# Side-chain edits in a minibinder against an ArsR-type protein

The target is a bacterial HTH arsR-type domain-containing protein.

Target sequence: MKRIVVAGDRPLVASEEHAEAFNALSHLTRLRVFFLLAGEGREMAAGEIAEAVDVPGPTLSRHLDILRLAGLITSRREQRFVYYSVAPEMAADLVRLLLACC

Starting minibinder sequence: SRSEAFMAQFYSEKGLRHVQLLIHFFLAAAEAPAESDDVDEVVEKALEKAFEEFGEEEEVDEEDKEFLRQYAEKARAFLKKKMAQ

Predicted structure:
């Protein structure tokens, strides 16, 4: 990753983990899922997400795994359901990186 | 907050397109060599690559181009300020 540093009370240096997260968001469906979760401010079951973004369950499951492995979302299993929510620190880091020049 | 205002503009189909373009631009600029001293070249190549990669799956219209060019000018100024320090 290019040396990108955001000054402030808590300095932020772009890392390989940040690059992996941006790569995960460079796909339109995954970007829609991420913004859905960020906007809801609560966890959502996989079925709720699939209905909201109009994507078949198996296809969505693959995208959710990619987002989770990239550190953008977290999951919680309860019985037969898996719930997803935004990983708040990674999300904040990415926004700070994009706003660094502004 | 500033972060909330920035993100709010992207909760539409057009906004999502702009975020996708912006991500491509950021990644392309970040891949430039750390010791590169030609900020204008880094920014212009990042713009070109972002439009190319986005355009493989979506058609880039004039509003998309204007959005990214405005962001790129802020990035150019930021990078030139960093080099002057």
């Amino acid at each position: 990753m290019k040396r990108i540093v955001v000054a402030g009370d808590r300095p932020l240096v772009a890392s390989e983990e940040h690059a992996e997260a941006f790569n995960a968001l460079s796909h339109l469906t995954r970007l829609r899922v991420f913004f859905l979760l960020a906007g809801e401010g609560r966890e959502m079951a996989a079925g709720e997400i699939a209905e909201a973004v109009d994507v078949p369950g198996p296809t969505l499951s693959r995208h959710l795994d990619i987002l989770r492995l990239a550190g953008l979302i977290t999951s919680r299993r309860e019985q037969r359901f898996v719930y997803y929510s935004v990983a708040p620190e990674m999300a904040a880091d990415l926004v700070r990186l994009l706003l660094a020049c502004c | 907050s500033r972060s909330e205002a920035f993100m709010a503009q992207f909760y539409s189909e057009k906004g999502l397109r702009h975020v996708q373009l912006l991500i491509h631009f950021f990644l392309a600029a970040a891949e430039a060599p750390a010791e590169s001293d030609d900020v204008d070249e880094v920014v212009e190549k990042a713009l070109e690559k972002a439009f190319e990669e986005f355009g493989e799956e979506e058609e880039v219209d004039e509003e998309d181009k204007e959005f990214l060019r405005q962001y790129a000018e802020k990035a150019r100024a930021f990078l030139k300020k960093k080099m002057a320090q």

All structures and outcomes described here are computed rather than measured, and real binding may differ.

## 1. p.Glu58Asp

With p.Glu58Asp installed, the design is predicted to bind about as well as the starting design. Binder Glu58 sits in a loop and only grazes target Leu28, while the shorter aspartate has no lasting contact. Binder Tyr11 also loses its hydrogen bond to the backbone of target Gly39, at no evident cost. The starting design is retained.

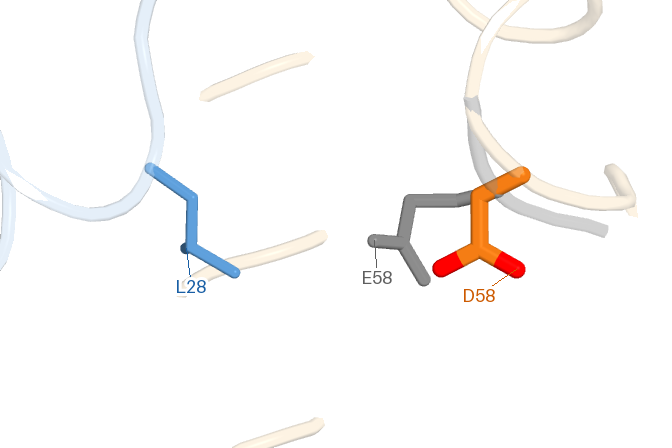
The site of p.Glu58Asp and target Leu28, with the old side chain in gray, the new one in orange and the target in blue. Only one of the repeated predictions is pictured each time, with dashes for its possible hydrogen bonds; only those that persist from model to model count as bonds in the text.

## 2. p.His24Asn

Modelled binding after p.His24Asn moves neither up nor down appreciably from that of the starting design. In binder helix 2, His24 lightly brushes target Ser26, whereas asparagine forms a hydrogen bond with it. Meanwhile, binder Tyr11 loses its hydrogen bonds to the backbone of target Phe35 and Gly39, so gain and loss may cancel. The edit is not kept.

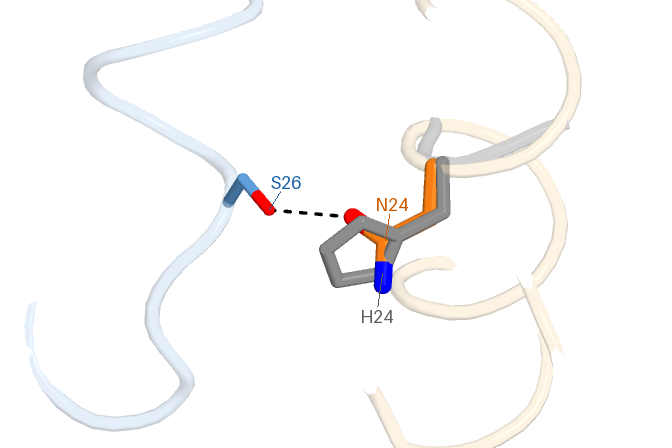
The site of p.His24Asn with target Ser26.

## 3. p.Lys82Gln

The edit p.Lys82Gln is expected to benefit binding relative to the starting design. Lys82, in binder helix 4, makes only marginal contact with target Val5. Glutamine instead forms a hydrogen bond to the backbone of target Arg3. A neutral amide may suit this positively charged N-terminal stretch better than lysine does, apparently outweighing the lost packing of binder Leu22 against target Leu98 and binder Lys74 against target Cys102. This variant becomes the best design so far.

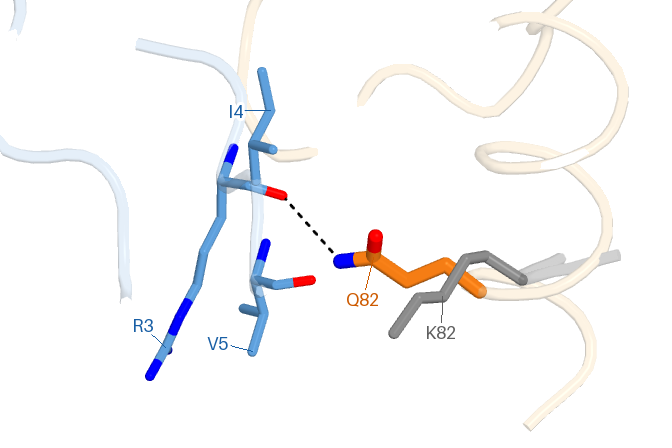
The site of p.Lys82Gln with target Arg3, Ile4 and Val5.

## 4. p.Leu27Val

Predicted binding after p.Leu27Val is reduced relative to the best design so far. Leu27, in binder helix 2, rests against target Ala19, Phe22 and Asn23, and valine no longer reaches Ala19. Hydrogen bonds from binder Gln20, Ala30 and Ala32 to the target backbone also disappear, and new contacts by binder Leu22, Phe78 and Gln82 do not compensate. The shorter, β-branched side chain probably fits this helical surface less well. Leu27 stays.

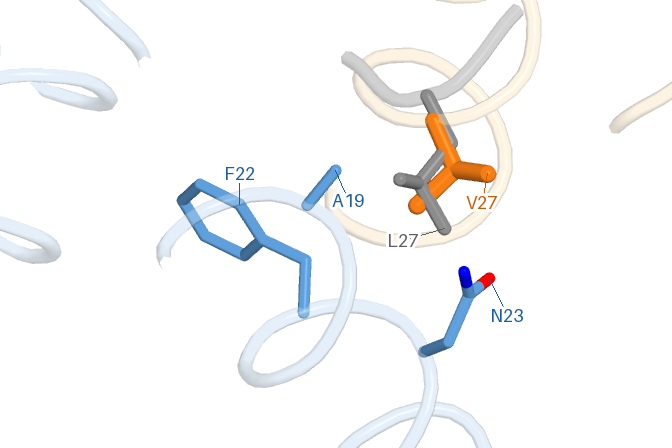
The site of p.Leu27Val with target Ala19, Phe22 and Asn23.

## 5. p.Ala30Asp

With p.Ala30Asp in place, the binder is predicted to be about equivalent to the best design so far. Ala30, in binder helix 2, touches target Met1 and shares a backbone hydrogen bond with target Lys2. Aspartate trades these for a salt bridge with target Arg3. Around it, binder Pro33 and Val42 engage target Met1, binder Gln82 bonds to the backbone of target Val5, and binder Ala32 and Ser36 lose hydrogen bonds to target Lys2. The exchange seems roughly even, and the edit is dropped.

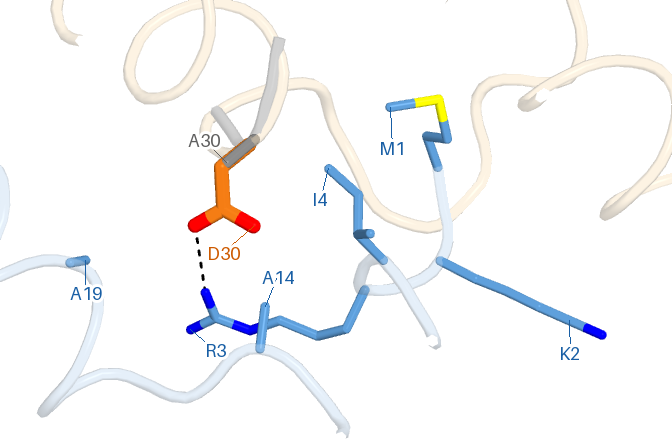
The site of p.Ala30Asp with target Met1 to Ile4, Ala14 and Ala19.

## 6. p.Ala30Lys

After p.Ala30Lys, modelled binding moves upward from the best design so far. Lysine also gives up alanine's contacts with target Met1 and Lys2, but it lies along target Ala14, Ser15 and Ala19 and forms a salt bridge with Glu16. Binder Phe26 loses contact with target Leu98.

The other surrounding changes match those seen with aspartate, which brings no advantage. The gain therefore probably comes from lysine itself, whose long aliphatic stem supplies packing while carrying its charge to an acidic partner. Lys30 is carried forward with Gln82.

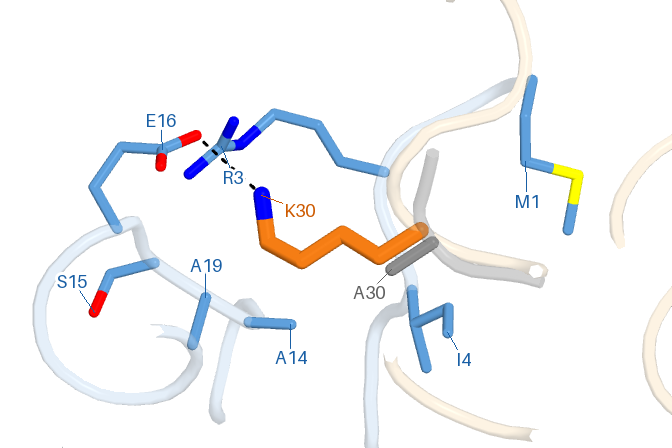
The site of p.Ala30Lys with target residues including Ala14, Ser15, Glu16 and Ala19.

## 7. p.Phe26Val

The edit p.Phe26Val is expected to be highly detrimental to binding, relative to the best design so far. Phe26, in binder helix 2, spans target Ile4, Phe22 and Leu97, which lie far apart in sequence. Valine retains only Phe22. Binder Lys30 also loses target Ala14 and Ser15, and binder Tyr71 no longer packs against target Leu98, although binder Phe78 picks up target Ile4. Removing the ring probably leaves a hydrophobic pocket underfilled and loosens its surroundings. Phe26 is retained.

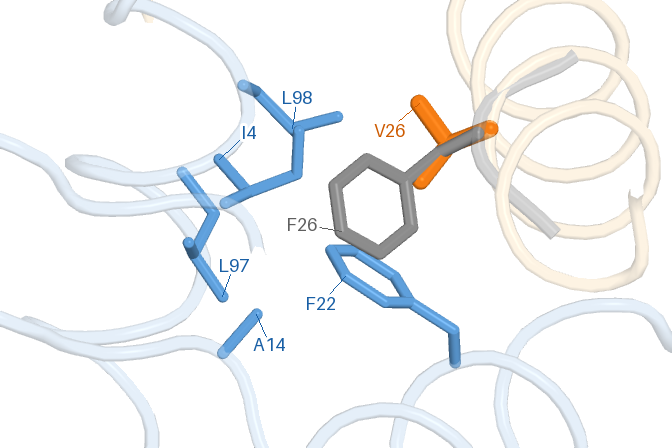
The site of p.Phe26Val with target Ile4, Ala14, Phe22, Leu97 and Leu98.

## 8. p.Pro33Leu

With p.Pro33Leu installed, the binder is predicted to be superior to the best design so far. Pro33, at the end of binder helix 2, shares a backbone hydrogen bond with target Met1, whereas leucine lies against target Lys2 and Arg3. Binder Phe26 adds target Ala14 and Leu98, and binder Gln82 bonds to the backbone of target Arg3. In return, binder Lys30, Val42 and Tyr71 lose packing with target Ala19, Met1 and Leu98, respectively. Leucine may seat the target's N-terminal segment better by covering the aliphatic parts of its basic side chains. The edit is carried forward.

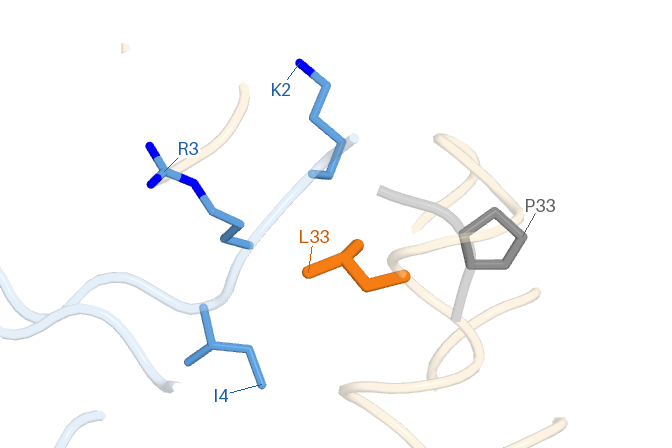
The site of p.Pro33Leu with target Lys2, Arg3 and Ile4, the old binder superimposed on the new pose.

## 9. p.Leu27Met

Computed binding after p.Leu27Met moves downward from the best design so far. Like valine at this helix 2 position, methionine keeps target Phe22 and Asn23 but loses Ala19. Since both a shorter and a longer hydrophobic residue fare worse, leucine's branched shape appears to matter more than reach alone. The binder keeps Leu27.

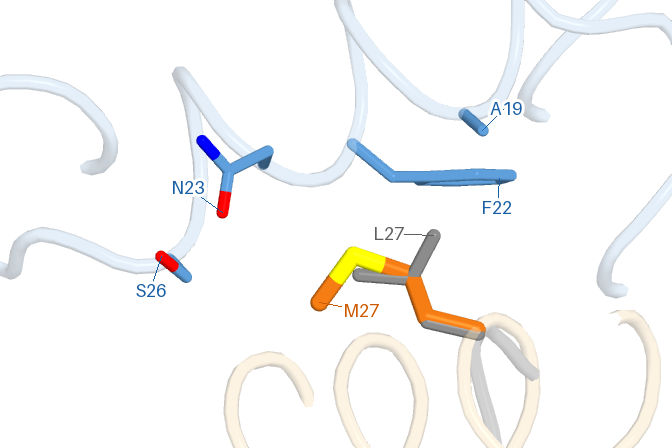
The site of p.Leu27Met with target Ala19, Phe22, Asn23 and Ser26.

## 10. p.Glu57Pro

The edit p.Glu57Pro is expected to be roughly neutral for binding, relative to the best design so far. Glu57, in binder helix 3, scarcely reaches target Ser26, and proline makes no stable contact. Although proline can disrupt a helix, it seems tolerated at this peripheral position. The edit is not adopted.

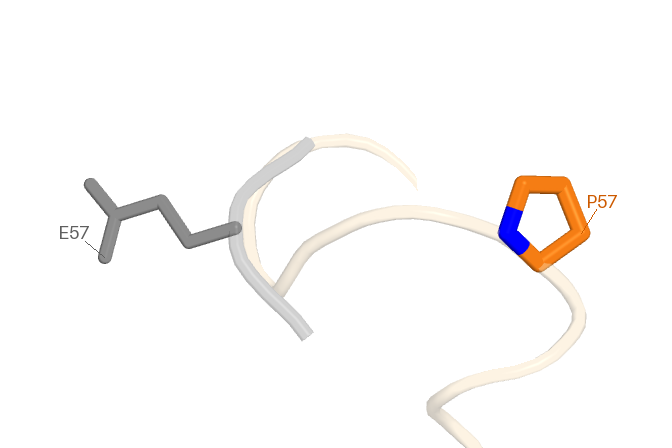
The site of p.Glu57Pro, with the old binder superimposed on the new pose and no target residue near enough to draw.

## 11. p.Met83Gln

Predicted binding after p.Met83Gln is essentially unchanged from the best design so far. Met83, in binder helix 4, leans against target Lys2, and glutamine lets this contact go. It may be dispensable because binder Leu33 also covers that lysine. Met83 stays.

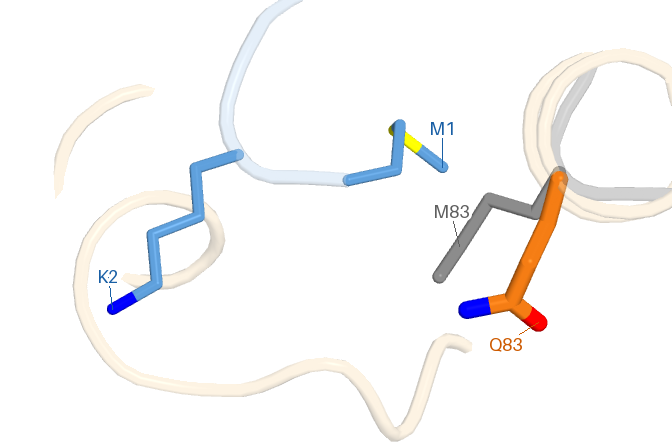
The site of p.Met83Gln with target Met1 and Lys2.

## 12. p.Glu13Gln

With p.Glu13Gln in place, the binder is predicted to be on a par with the best design so far. Glu13, early in binder helix 2, forms a salt bridge with target Arg32. Neutral glutamine has no persistent partner, and binder Phe6 also loses contact with target Leu98. The salt bridge apparently contributes little, as is common where water competes for charged groups. The edit is set aside.

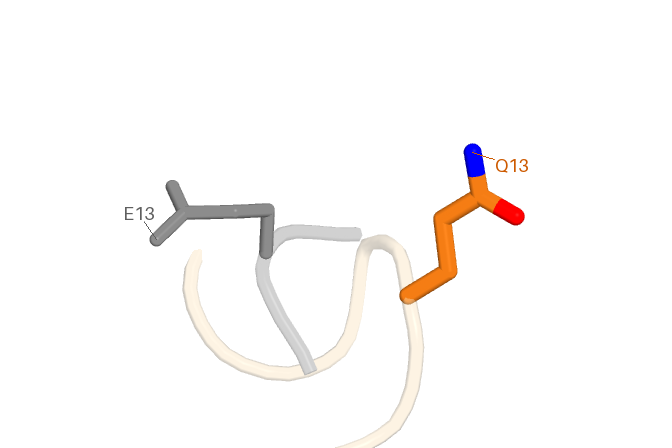
The site of p.Glu13Gln, with the old binder overlaid on the new pose and no target residue within drawing range.

## 13. p.Phe78Tyr

After p.Phe78Tyr, modelled binding stays about level with the best design so far. Phe78, in binder helix 4, covers target Ala100 and Cys101. Tyrosine preserves this packing and adds a hydrogen bond to the backbone of target Val5, while binder Gln20 loses contact with target Leu28. The new bond may only repay the cost of taking a hydroxyl out of water. Phe78 is retained.

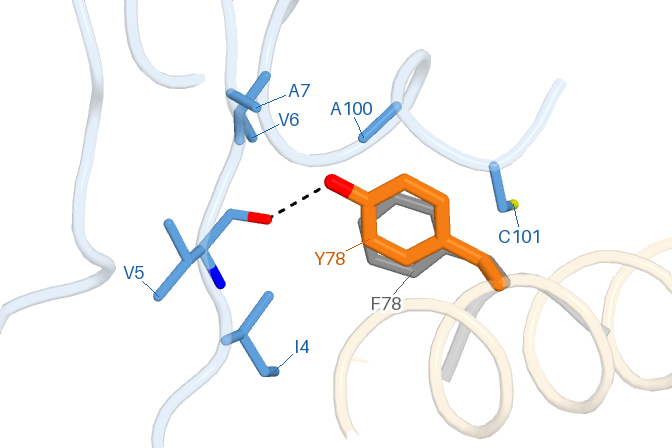
The site of p.Phe78Tyr with target Ile4 to Ala7, Ala100 and Cys101.

## 14. p.Val19Phe

The edit p.Val19Phe is expected to be beneficial for binding, relative to the best design so far. Val19, in binder helix 2, contacts target Leu31 and Phe35. Phenylalanine keeps these and extends to target Leu98. Binder Gln20 also gains packing against target Leu31, and binder Tyr71 regains it against target Leu98. The larger ring probably fills hydrophobic space that valine leaves open. Phe19 is carried forward.

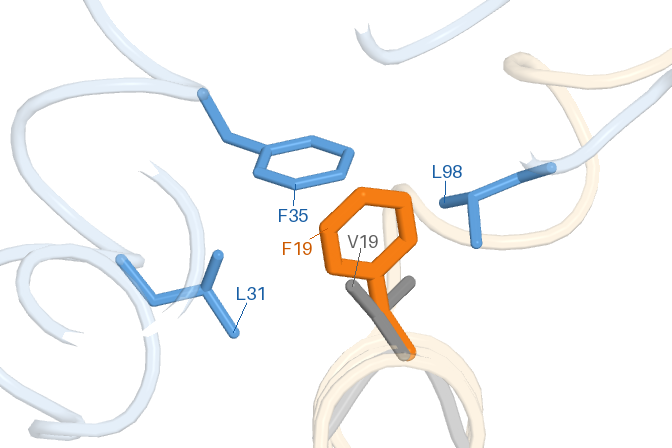
The site of p.Val19Phe with target Leu31, Phe35 and Leu98.

## 15. p.Glu13Tyr

Predicted binding after p.Glu13Tyr is about the same as for the best design so far. Tyrosine gives up the helix 2 salt bridge to target Arg32 without finding a steady contact of its own, and binder Leu16 also loses touch with that arginine. Together with the glutamine variant, this suggests that contact with target Arg32 matters little. Glu13 stays.

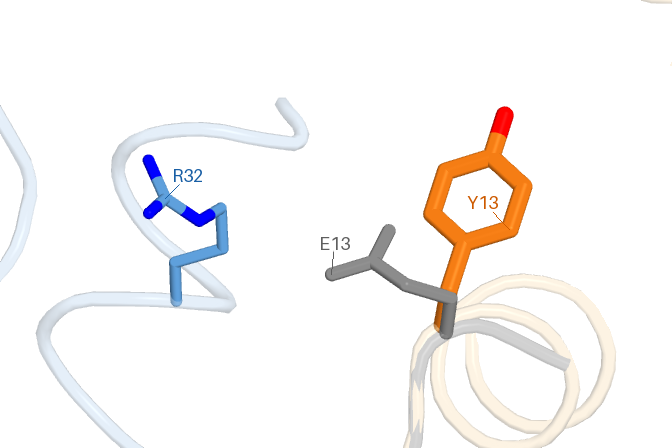
The site of p.Glu13Tyr with target Arg32.

## 16. p.Asp37Pro

With p.Asp37Pro installed, the binder is predicted to be comparable to the best design so far. Asp37 lies in a binder loop against target Lys2, and proline preserves that packing. The contact therefore seems not to depend on a negative charge. The edit is not kept.

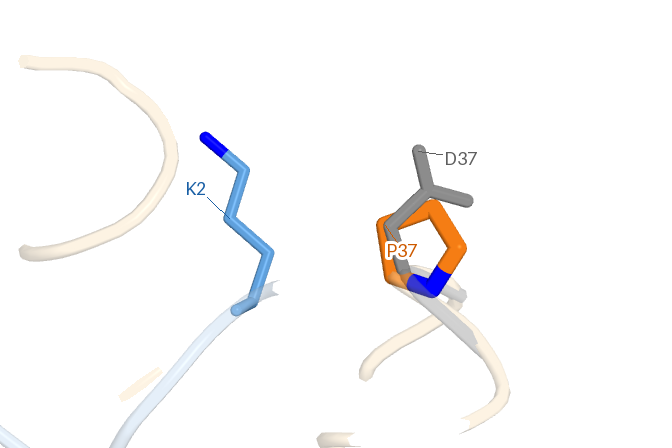
The site of p.Asp37Pro with target Lys2.

## The best design and what the target favors

The best design overall combines p.Val19Phe, p.Ala30Lys, p.Pro33Leu and p.Lys82Gln. It is predicted to bind far better than the starting design, and its interface is modelled with confidence.

Final sequence: SRSEAFMAQFYSEKGLRHFQLLIHFFLAAKEALAESDDVDEVVEKALEKAFEEFGEEEEVDEEDKEFLRQYAEKARAFLKKQMAQ

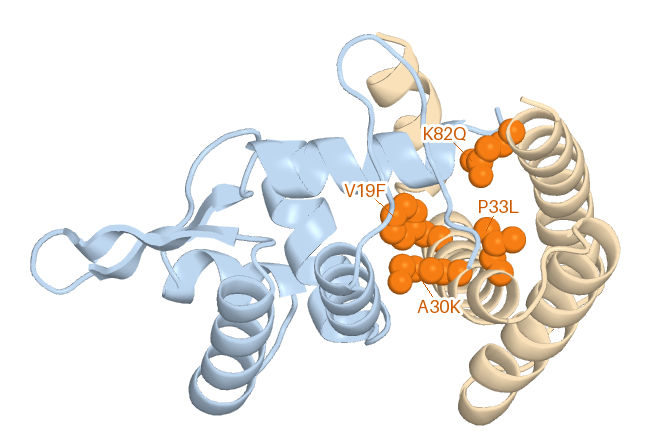
The whole final complex, with the target in pale blue, the binder in pale orange and the side chains that differ from the start as orange spheres.

The predictions favor a closely fitted hydrophobic face on binder helix 2: large aromatic rings at positions 19 and 26, and leucine at 27. Toward the end of that helix, they favor lysine at 30, reaching target Glu16, and leucine at 33, against the target's N-terminal segment. Glutamine at binder position 82 suits the backbone of that same segment.

Other modelled contacts are not tested by any edit. Binder Phe6, Met7, Phe10, Tyr11 and Leu16 cover the region around target Phe35, Leu98 and Leu99, binder Ile23 lies against target Phe22, and binder Tyr71 meets the target's C-terminus.

The predictions are largely indifferent to the edits tried at binder positions 13, 24, 37, 57, 58, 78 and 83, and an added hydrogen bond or salt bridge does not reliably help. They disfavor replacing binder Leu27 with valine or methionine and, most strongly, shrinking binder Phe26 to valine.